Interviewer: What surface does this nanobody cover?

Designer: It covers a mostly helical face of ClpS, the ATP-dependent Clp protease adapter from Helicobacter, along with an adjoining acidic loop. All structures and outcomes here are computed predictions, with no experimental check.

Interviewer: The target sequence is: MPKQNQIENATETLEKLQEPIRYKVILLNDDYTTQDFVIEILQKVFHKGFEESLNLMLQIHHNGRGMCGIYPYDIAETKAMQVRKMAKEKQFPLRAILEKI

The starting nanobody is: DVQLVESGGGLVQAGGSLRLSCAASGFTFSDYWMYWGRQAPGKGREWVSGISGRTGITAYASSVKGRFTISRDNAKNTLYLQMNNLKPEDTALYYCAKDGRRLGPKDDYWGQGTQVTVSS

In silico complex, binder last:
Amino acid sequence: MPKQNQIENATETLEKLQEPIRYKVILLNDDYTTQDFVIEILQKVFHKGFEESLNLMLQIHHNGRGMCGIYPYDIAETKAMQVRKMAKEKQFPLRAILEKI
Amino acid sequence: DVQLVESGGGLVQAGGSLRLSCAASGFTFSDYWMYWGRQAPGKGREWVSGISGRTGITAYASSVKGRFTISRDNAKNTLYLQMNNLKPEDTALYYCAKDGRRLGPKDDYWGQGTQVTVSS
């Protein structure tokens, strides 16, 4: 993956270009993953503040799913893989899926 | 046994206000997150707001933020939802819920609900 600064700079440049195809990263609820773990995921992988993470976790809880961010394919898949890796380490069945916009 | 009894619903004109109450029993109320959810006719259930047990941390769906205020009185085992500037799209059956502490709703407990109808 490119360095963080290169990704941030590319984002600013792309504001003046036709946008690439983008994907939603979606988390799905389940009966085993803890709410605290999902808040941690939203903060660490998706860089959300505590209040936003709590709101989104509650949305996933009550509605079955929640959109965590919209990214180009490579970034979206990297974030989904990070979620799956962290969940596997804790033996949680948390699912992350991509949906094309 | 856990019991959640909602009240305070009714018919109100757009722009009006209502205050919902949820009387809780059968568990240590102050230890649990509590929620309000709603279900409009022909739609799935939508979460509305939540409040932590002891610290009073609140969360709101974007559709109600700034108009609705969740609160609780732990001494009275009662959860509240103050709804201001009501809109016809707020029409729904409103449910009180006790959190089950898991990502999915399997262990959550839901009340029977109270109807809110907002006329234009």

Both are numbered sequentially, without an antibody numbering scheme. What does the mutation D108Y do?

Designer: Asp108, in the binder's CDR3 loop, hydrogen-bonds to target His61. Tyrosine is predicted to weaken binding. No reliable pose emerges, perhaps because the ring cannot replace a short polar contact.

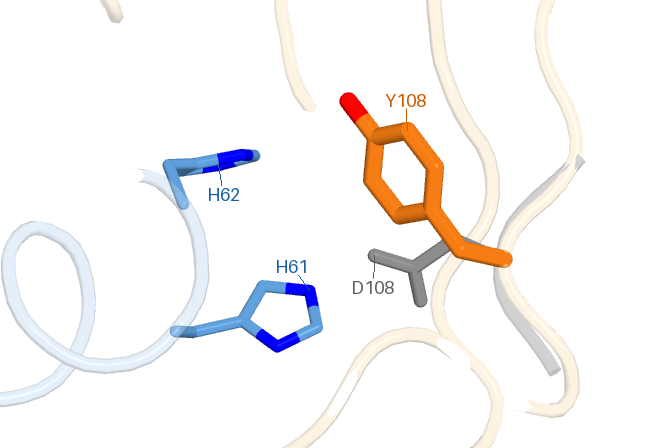
D108Y beside target His61 and His62, with the old side chain gray, the new one orange and target residues blue. Only one of the repeated predictions is pictured each time, with dashes for its possible hydrogen bonds; only those that persist from model to model count as bonds in the text.

Interviewer: And T58G?

Designer: Thr58 in CDR2 has no steady target contact. Glycine is predicted to be advantageous, making this candidate the current lead. It makes no steady contact either, but neighbouring Ala59 now meets target Asn55, while binder Arg102 loses a hydrogen bond to target Tyr32. Added flexibility may let the segment settle differently.

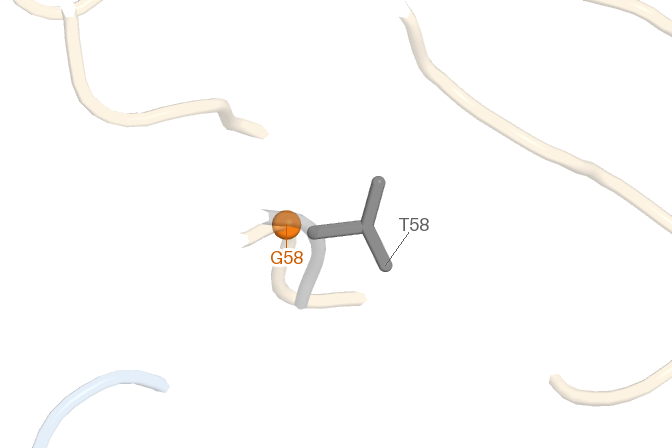
T58G, with no target residue near enough to draw.

Interviewer: What about R102D?

Designer: Arg102 in CDR3 rests against target Asp31 and Tyr32, and its backbone bonds to target Gln35 and His61. Aspartate is predicted to be severely damaging. The pose becomes uncertain, plausibly because a negative charge faces the acidic loop.

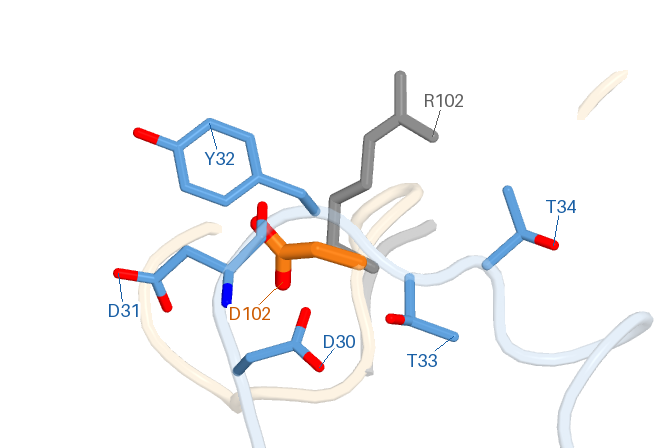
R102D with target Asp30 through Thr34.

Interviewer: How does K106Y fare?

Designer: Lys106 in CDR3 lies against target Asp31. Much weaker binding is predicted, with no dependable pose. That aspartate may favor a positive neighbour.

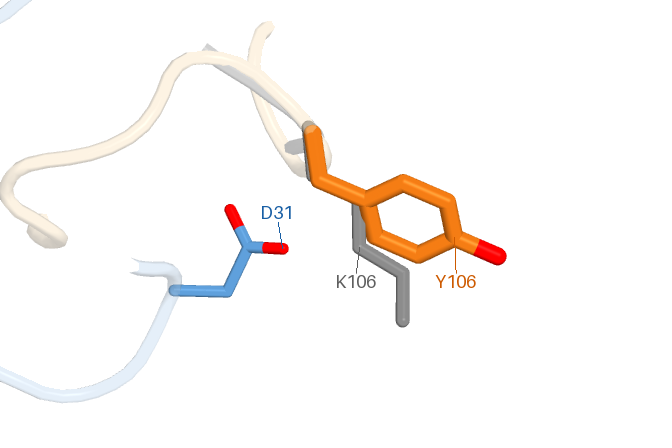
K106Y beside target Asp31.

Interviewer: And I57T?

Designer: Ile57 in CDR2 touches target Phe50 and Leu54. The mutation is predicted to be tolerated, without gain, so isoleucine stays. Threonine reaches the same residues, probably through its similar branched shape.

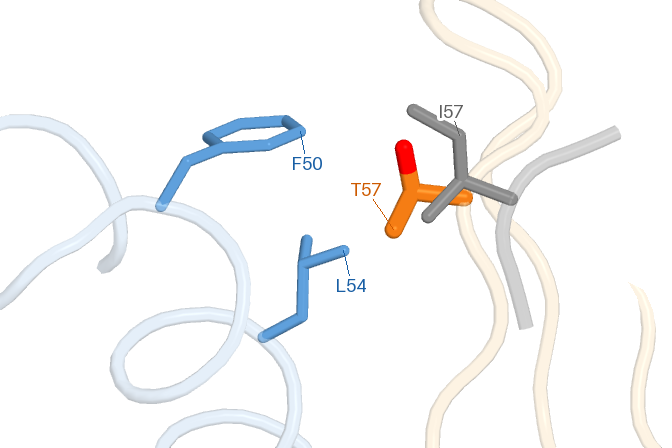
I57T with target Phe50 and Leu54.

Interviewer: What happens with D108N?

Designer: This again replaces the binder aspartate that bonds to target His61, and is predicted to weaken binding greatly. No trustworthy pose results. Asparagine is similar in size, which suggests that the charge matters.

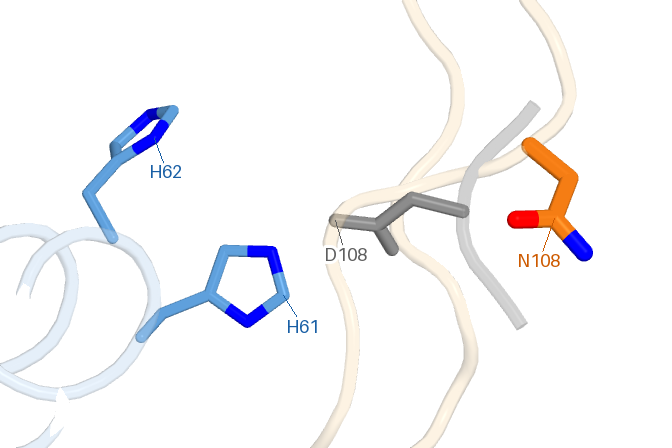
D108N beside target His61 and His62.

Interviewer: And P105H?

Designer: Pro105 in CDR3 only grazes target Asn29 and His61. Histidine is predicted to be highly damaging, leaving the placement unresolved. Proline's rigid ring may hold the loop in shape.

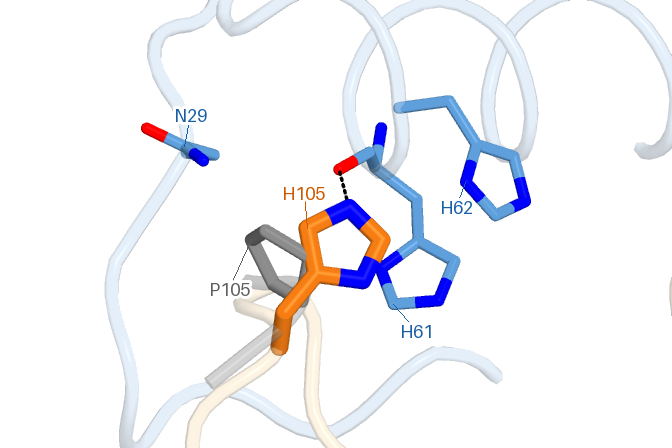
P105H with target Asn29, His61 and His62.

Interviewer: What about Y35F+A59V+D108S?

Designer: Binder Tyr35, in CDR1, bonds to target Gln35 and touches Leu58, His61 and His62. Binder Ala59 meets target Leu54 and Asn55, and Asp108 bonds to target His61. Together the mutations are predicted to weaken binding sharply, with no reliable pose. Lost hydrogen bonds could contribute, but the blame cannot be divided.

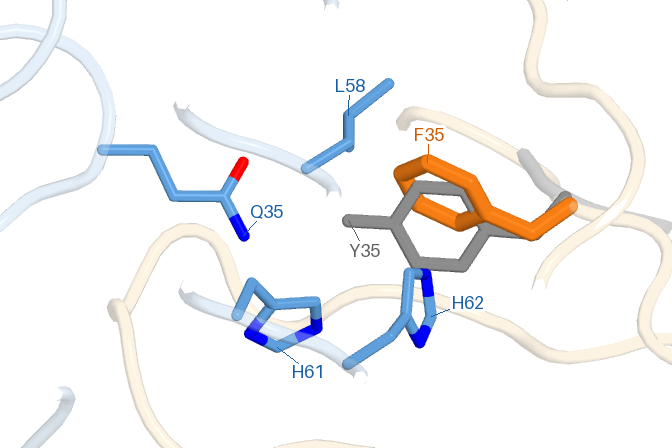
Y35F with target Gln35, Leu58, His61 and His62.

Interviewer: And R102L?

Designer: This removes the binder arginine lying on target Asp31 and Tyr32. Leucine is predicted to be very damaging. The pose is uncertain, and a greasy side chain may suit this polar loop poorly.

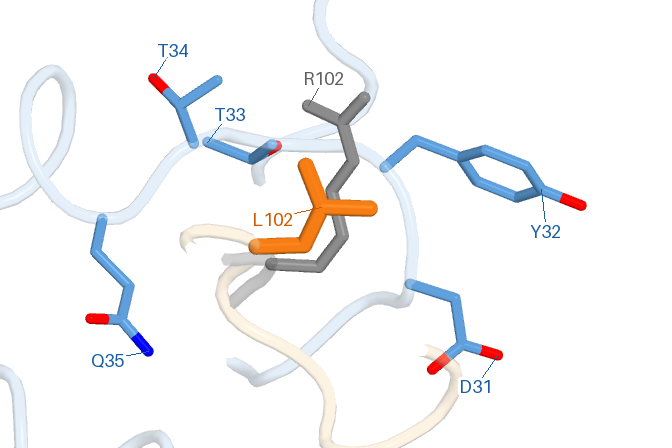
R102L with target Asp31 through Gln35.

Interviewer: What does D99L+R102G+K106R do?

Designer: All lie in CDR3, where Asp99 bonds to target Gln35, Arg102 meets target Asp31 and Tyr32, and Lys106 touches that same aspartate. This candidate is predicted to strengthen binding greatly and becomes the current lead.

Leu99 rests on target His61, Gly102 keeps the backbone bonds, and Arg106 hydrogen-bonds to target Tyr32 and Asp31. Binder Arg54 also gains a salt bridge to target Asp36. Glycine may avoid the mismatch of aspartate or leucine while Arg106 engages the acidic loop, though no mutation can be credited alone.

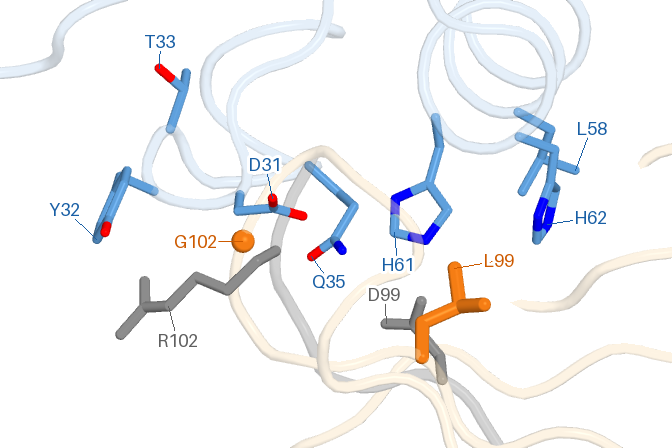
R102G and D99L with target residues including Asp31, Tyr32, Gln35 and His61.

Interviewer: How about W33Q?

Designer: Trp33 in CDR1 covers target Gln35, Ile39, Leu54 and Met57 and bonds to Asp36. Glutamine is predicted to be about neutral and is not kept. Of those contacts only the hydrogen bond survives, so the large ring seems to offer little net benefit.

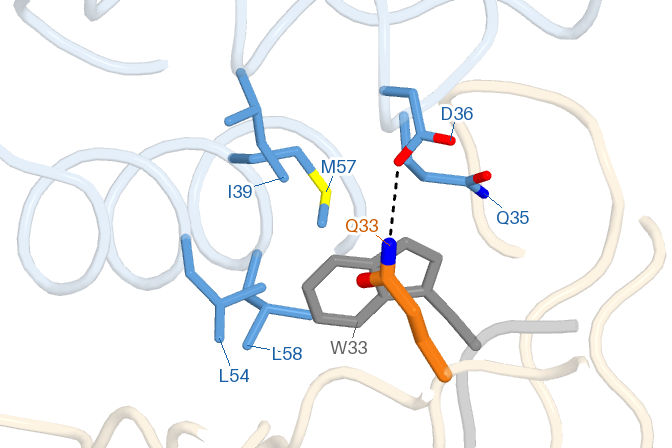
W33Q with target Gln35, Asp36, Ile39, Leu54, Met57 and Leu58.

Interviewer: And W33I?

Designer: Replacing that same tryptophan with isoleucine is predicted to be strongly advantageous, and this becomes the current lead. Ile33 only brushes the target, but binder Tyr35, Arg45 and Ser52 gain contacts with target Leu58, His62 and Phe50, respectively. Binder Lys65 loses its salt bridge to target Glu51. A compact hydrophobic residue may seat its neighbours better than bulky tryptophan or polar glutamine.

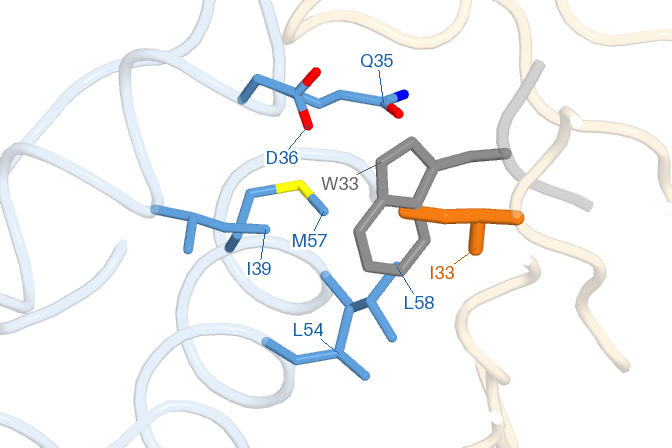
W33I with target Gln35, Asp36, Ile39, Leu54, Met57 and Leu58.

Interviewer: What about G100A?

Designer: Gly100 in CDR3 makes a backbone hydrogen bond to target Gln35. Alanine is predicted to weaken binding substantially. That bond persists, but binder Tyr35 and Arg45 lose theirs to target His62, so the added methyl may shift the fit.

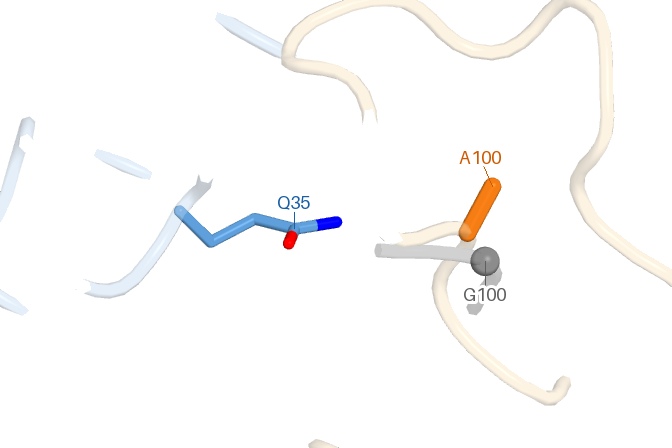
G100A beside target Gln35.

Interviewer: And R54G+T55G+I57T?

Designer: In CDR2, Arg54 skims target Phe50, Thr55 rests on it, and Ile57 touches both it and target Glu51. The combination is predicted to be highly damaging. Thr57 keeps its contacts, but neither glycine holds the target. Since I57T was tolerated earlier, the glycines are likelier causes, perhaps by loosening the loop.

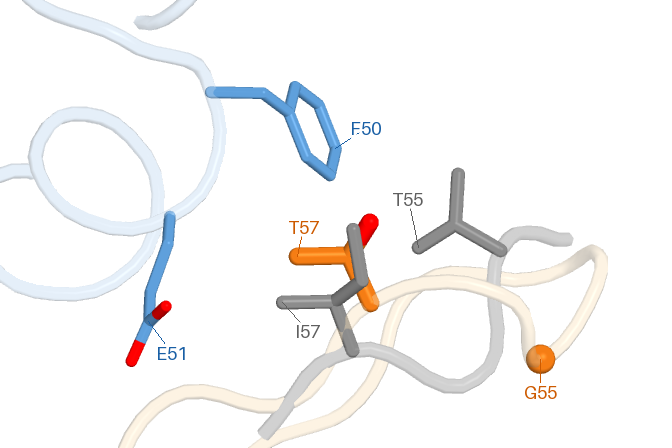
I57T and T55G with target Phe50 and Glu51.

Interviewer: How does I33L+G58F+L103Y fare?

Designer: Binder Ile33 and Gly58 touch the target lightly, while Leu103 in CDR3 nestles among target Asn29, Thr33, Val38, Met57 and Ile60. Predicted binding is far weaker, with no dependable pose. Tyrosine may overfill that pocket, although the other mutations could contribute.

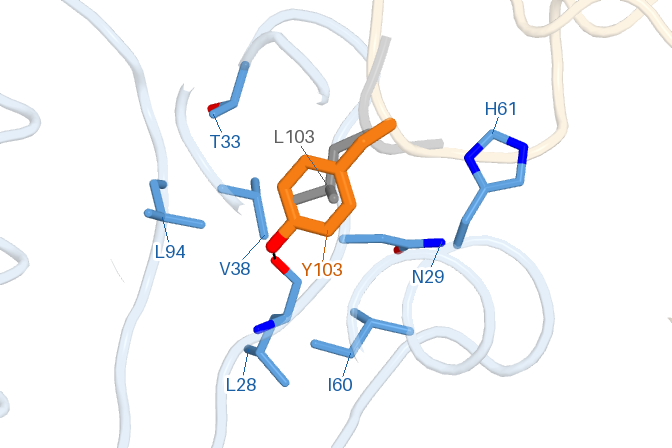
L103Y with target residues including Asn29, Thr33, Val38 and Ile60.

Interviewer: And R106N?

Designer: In the current lead, Arg106 forms a salt bridge with target Asp31. Asparagine is predicted to be severely damaging. It still hydrogen-bonds there, so, as with tyrosine, the missing positive charge is the likely cost.

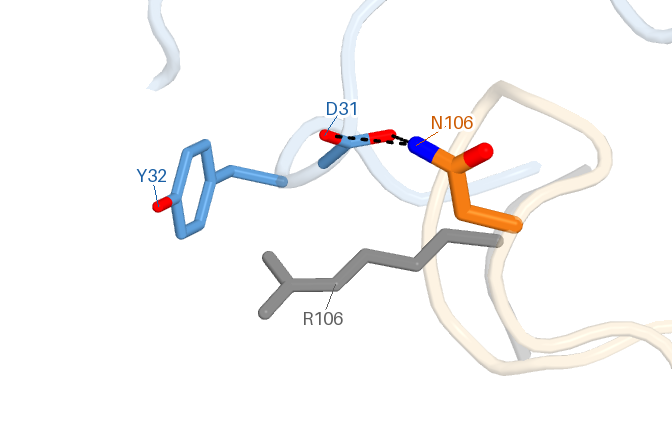
R106N with target Asp31 and Tyr32.

Interviewer: What about G104S?

Designer: Gly104 in CDR3 bonds backbone to backbone with target Asp30. Serine is predicted to weaken binding. It keeps that bond and adds others to target Asp31 and His61, but framework Arg45 and Trp47 lose backbone bonds to target His62. The local gains may cost the wider fit.

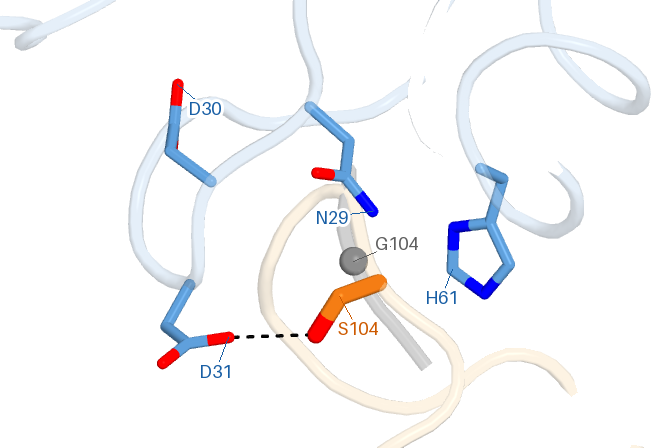
G104S with target Asn29, Asp30, Asp31 and His61.

Interviewer: And S52T?

Designer: Ser52 in CDR2 sits against target Phe50. Threonine is predicted to weaken binding greatly. It also reaches target Leu54, but binder Tyr35 loses its contact with target Leu58 and its bond to His62. The extra methyl may act as a wedge.

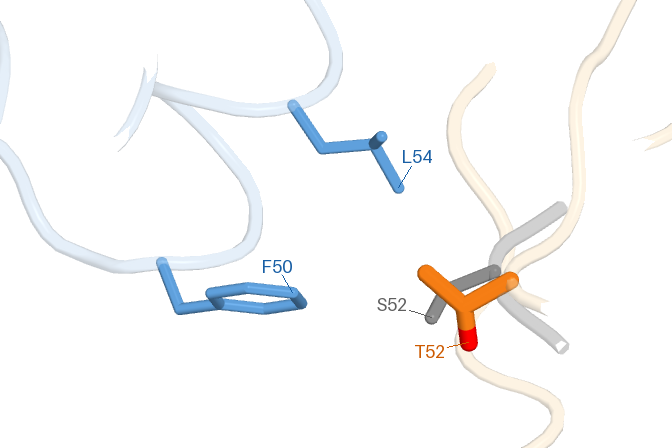
S52T with target Phe50 and Leu54.

Interviewer: Which candidate is best overall?

Designer: The one carrying W33I+T58G+D99L+R102G+K106R, which is predicted to bind far better than the start, with a confidently modelled interface.

Its sequence is: DVQLVESGGGLVQAGGSLRLSCAASGFTFSDYIMYWGRQAPGKGREWVSGISGRTGIGAYASSVKGRFTISRDNAKNTLYLQMNNLKPEDTALYYCAKLGRGLGPRDDYWGQGTQVTVSS

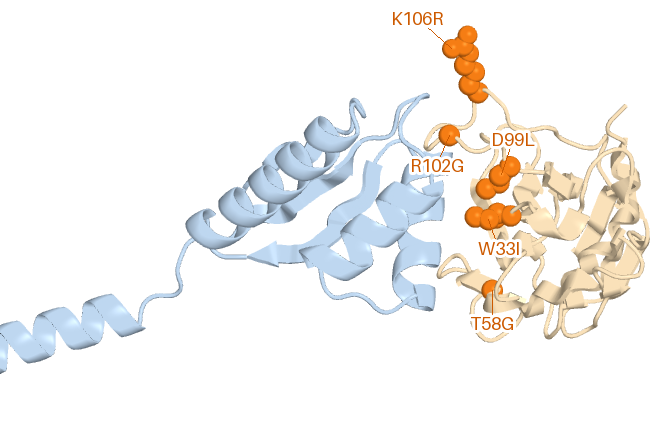
The final complex, with the target pale blue, the binder pale orange and side chains that differ from the start as orange spheres.

Interviewer: What does this target want from a binder?

Designer: The predictions favor a CDR3 whose backbone bonds to target Asp30, Thr33, Gln35 and His61, with glycines at binder positions 100, 102 and 104 and proline at 105. On that loop, Leu103 fills a pocket, positive Arg106 pairs with target Asp31, and Leu99 and negative Asp108 meet target His61.

Along the helical face, they favor aromatic binder Tyr35 and Trp47 against target Leu58 and His62, compact Ile33, and Gly58. Binder Ser52, Thr55 and Ile57 gather around target Phe50.

They argue against removing the charges at binder positions 106 and 108, placing aspartate or leucine at 102, or enlarging 52, 100 or 104. An added local contact can come with weaker predicted binding when the hold on target Leu58 and His62 loosens.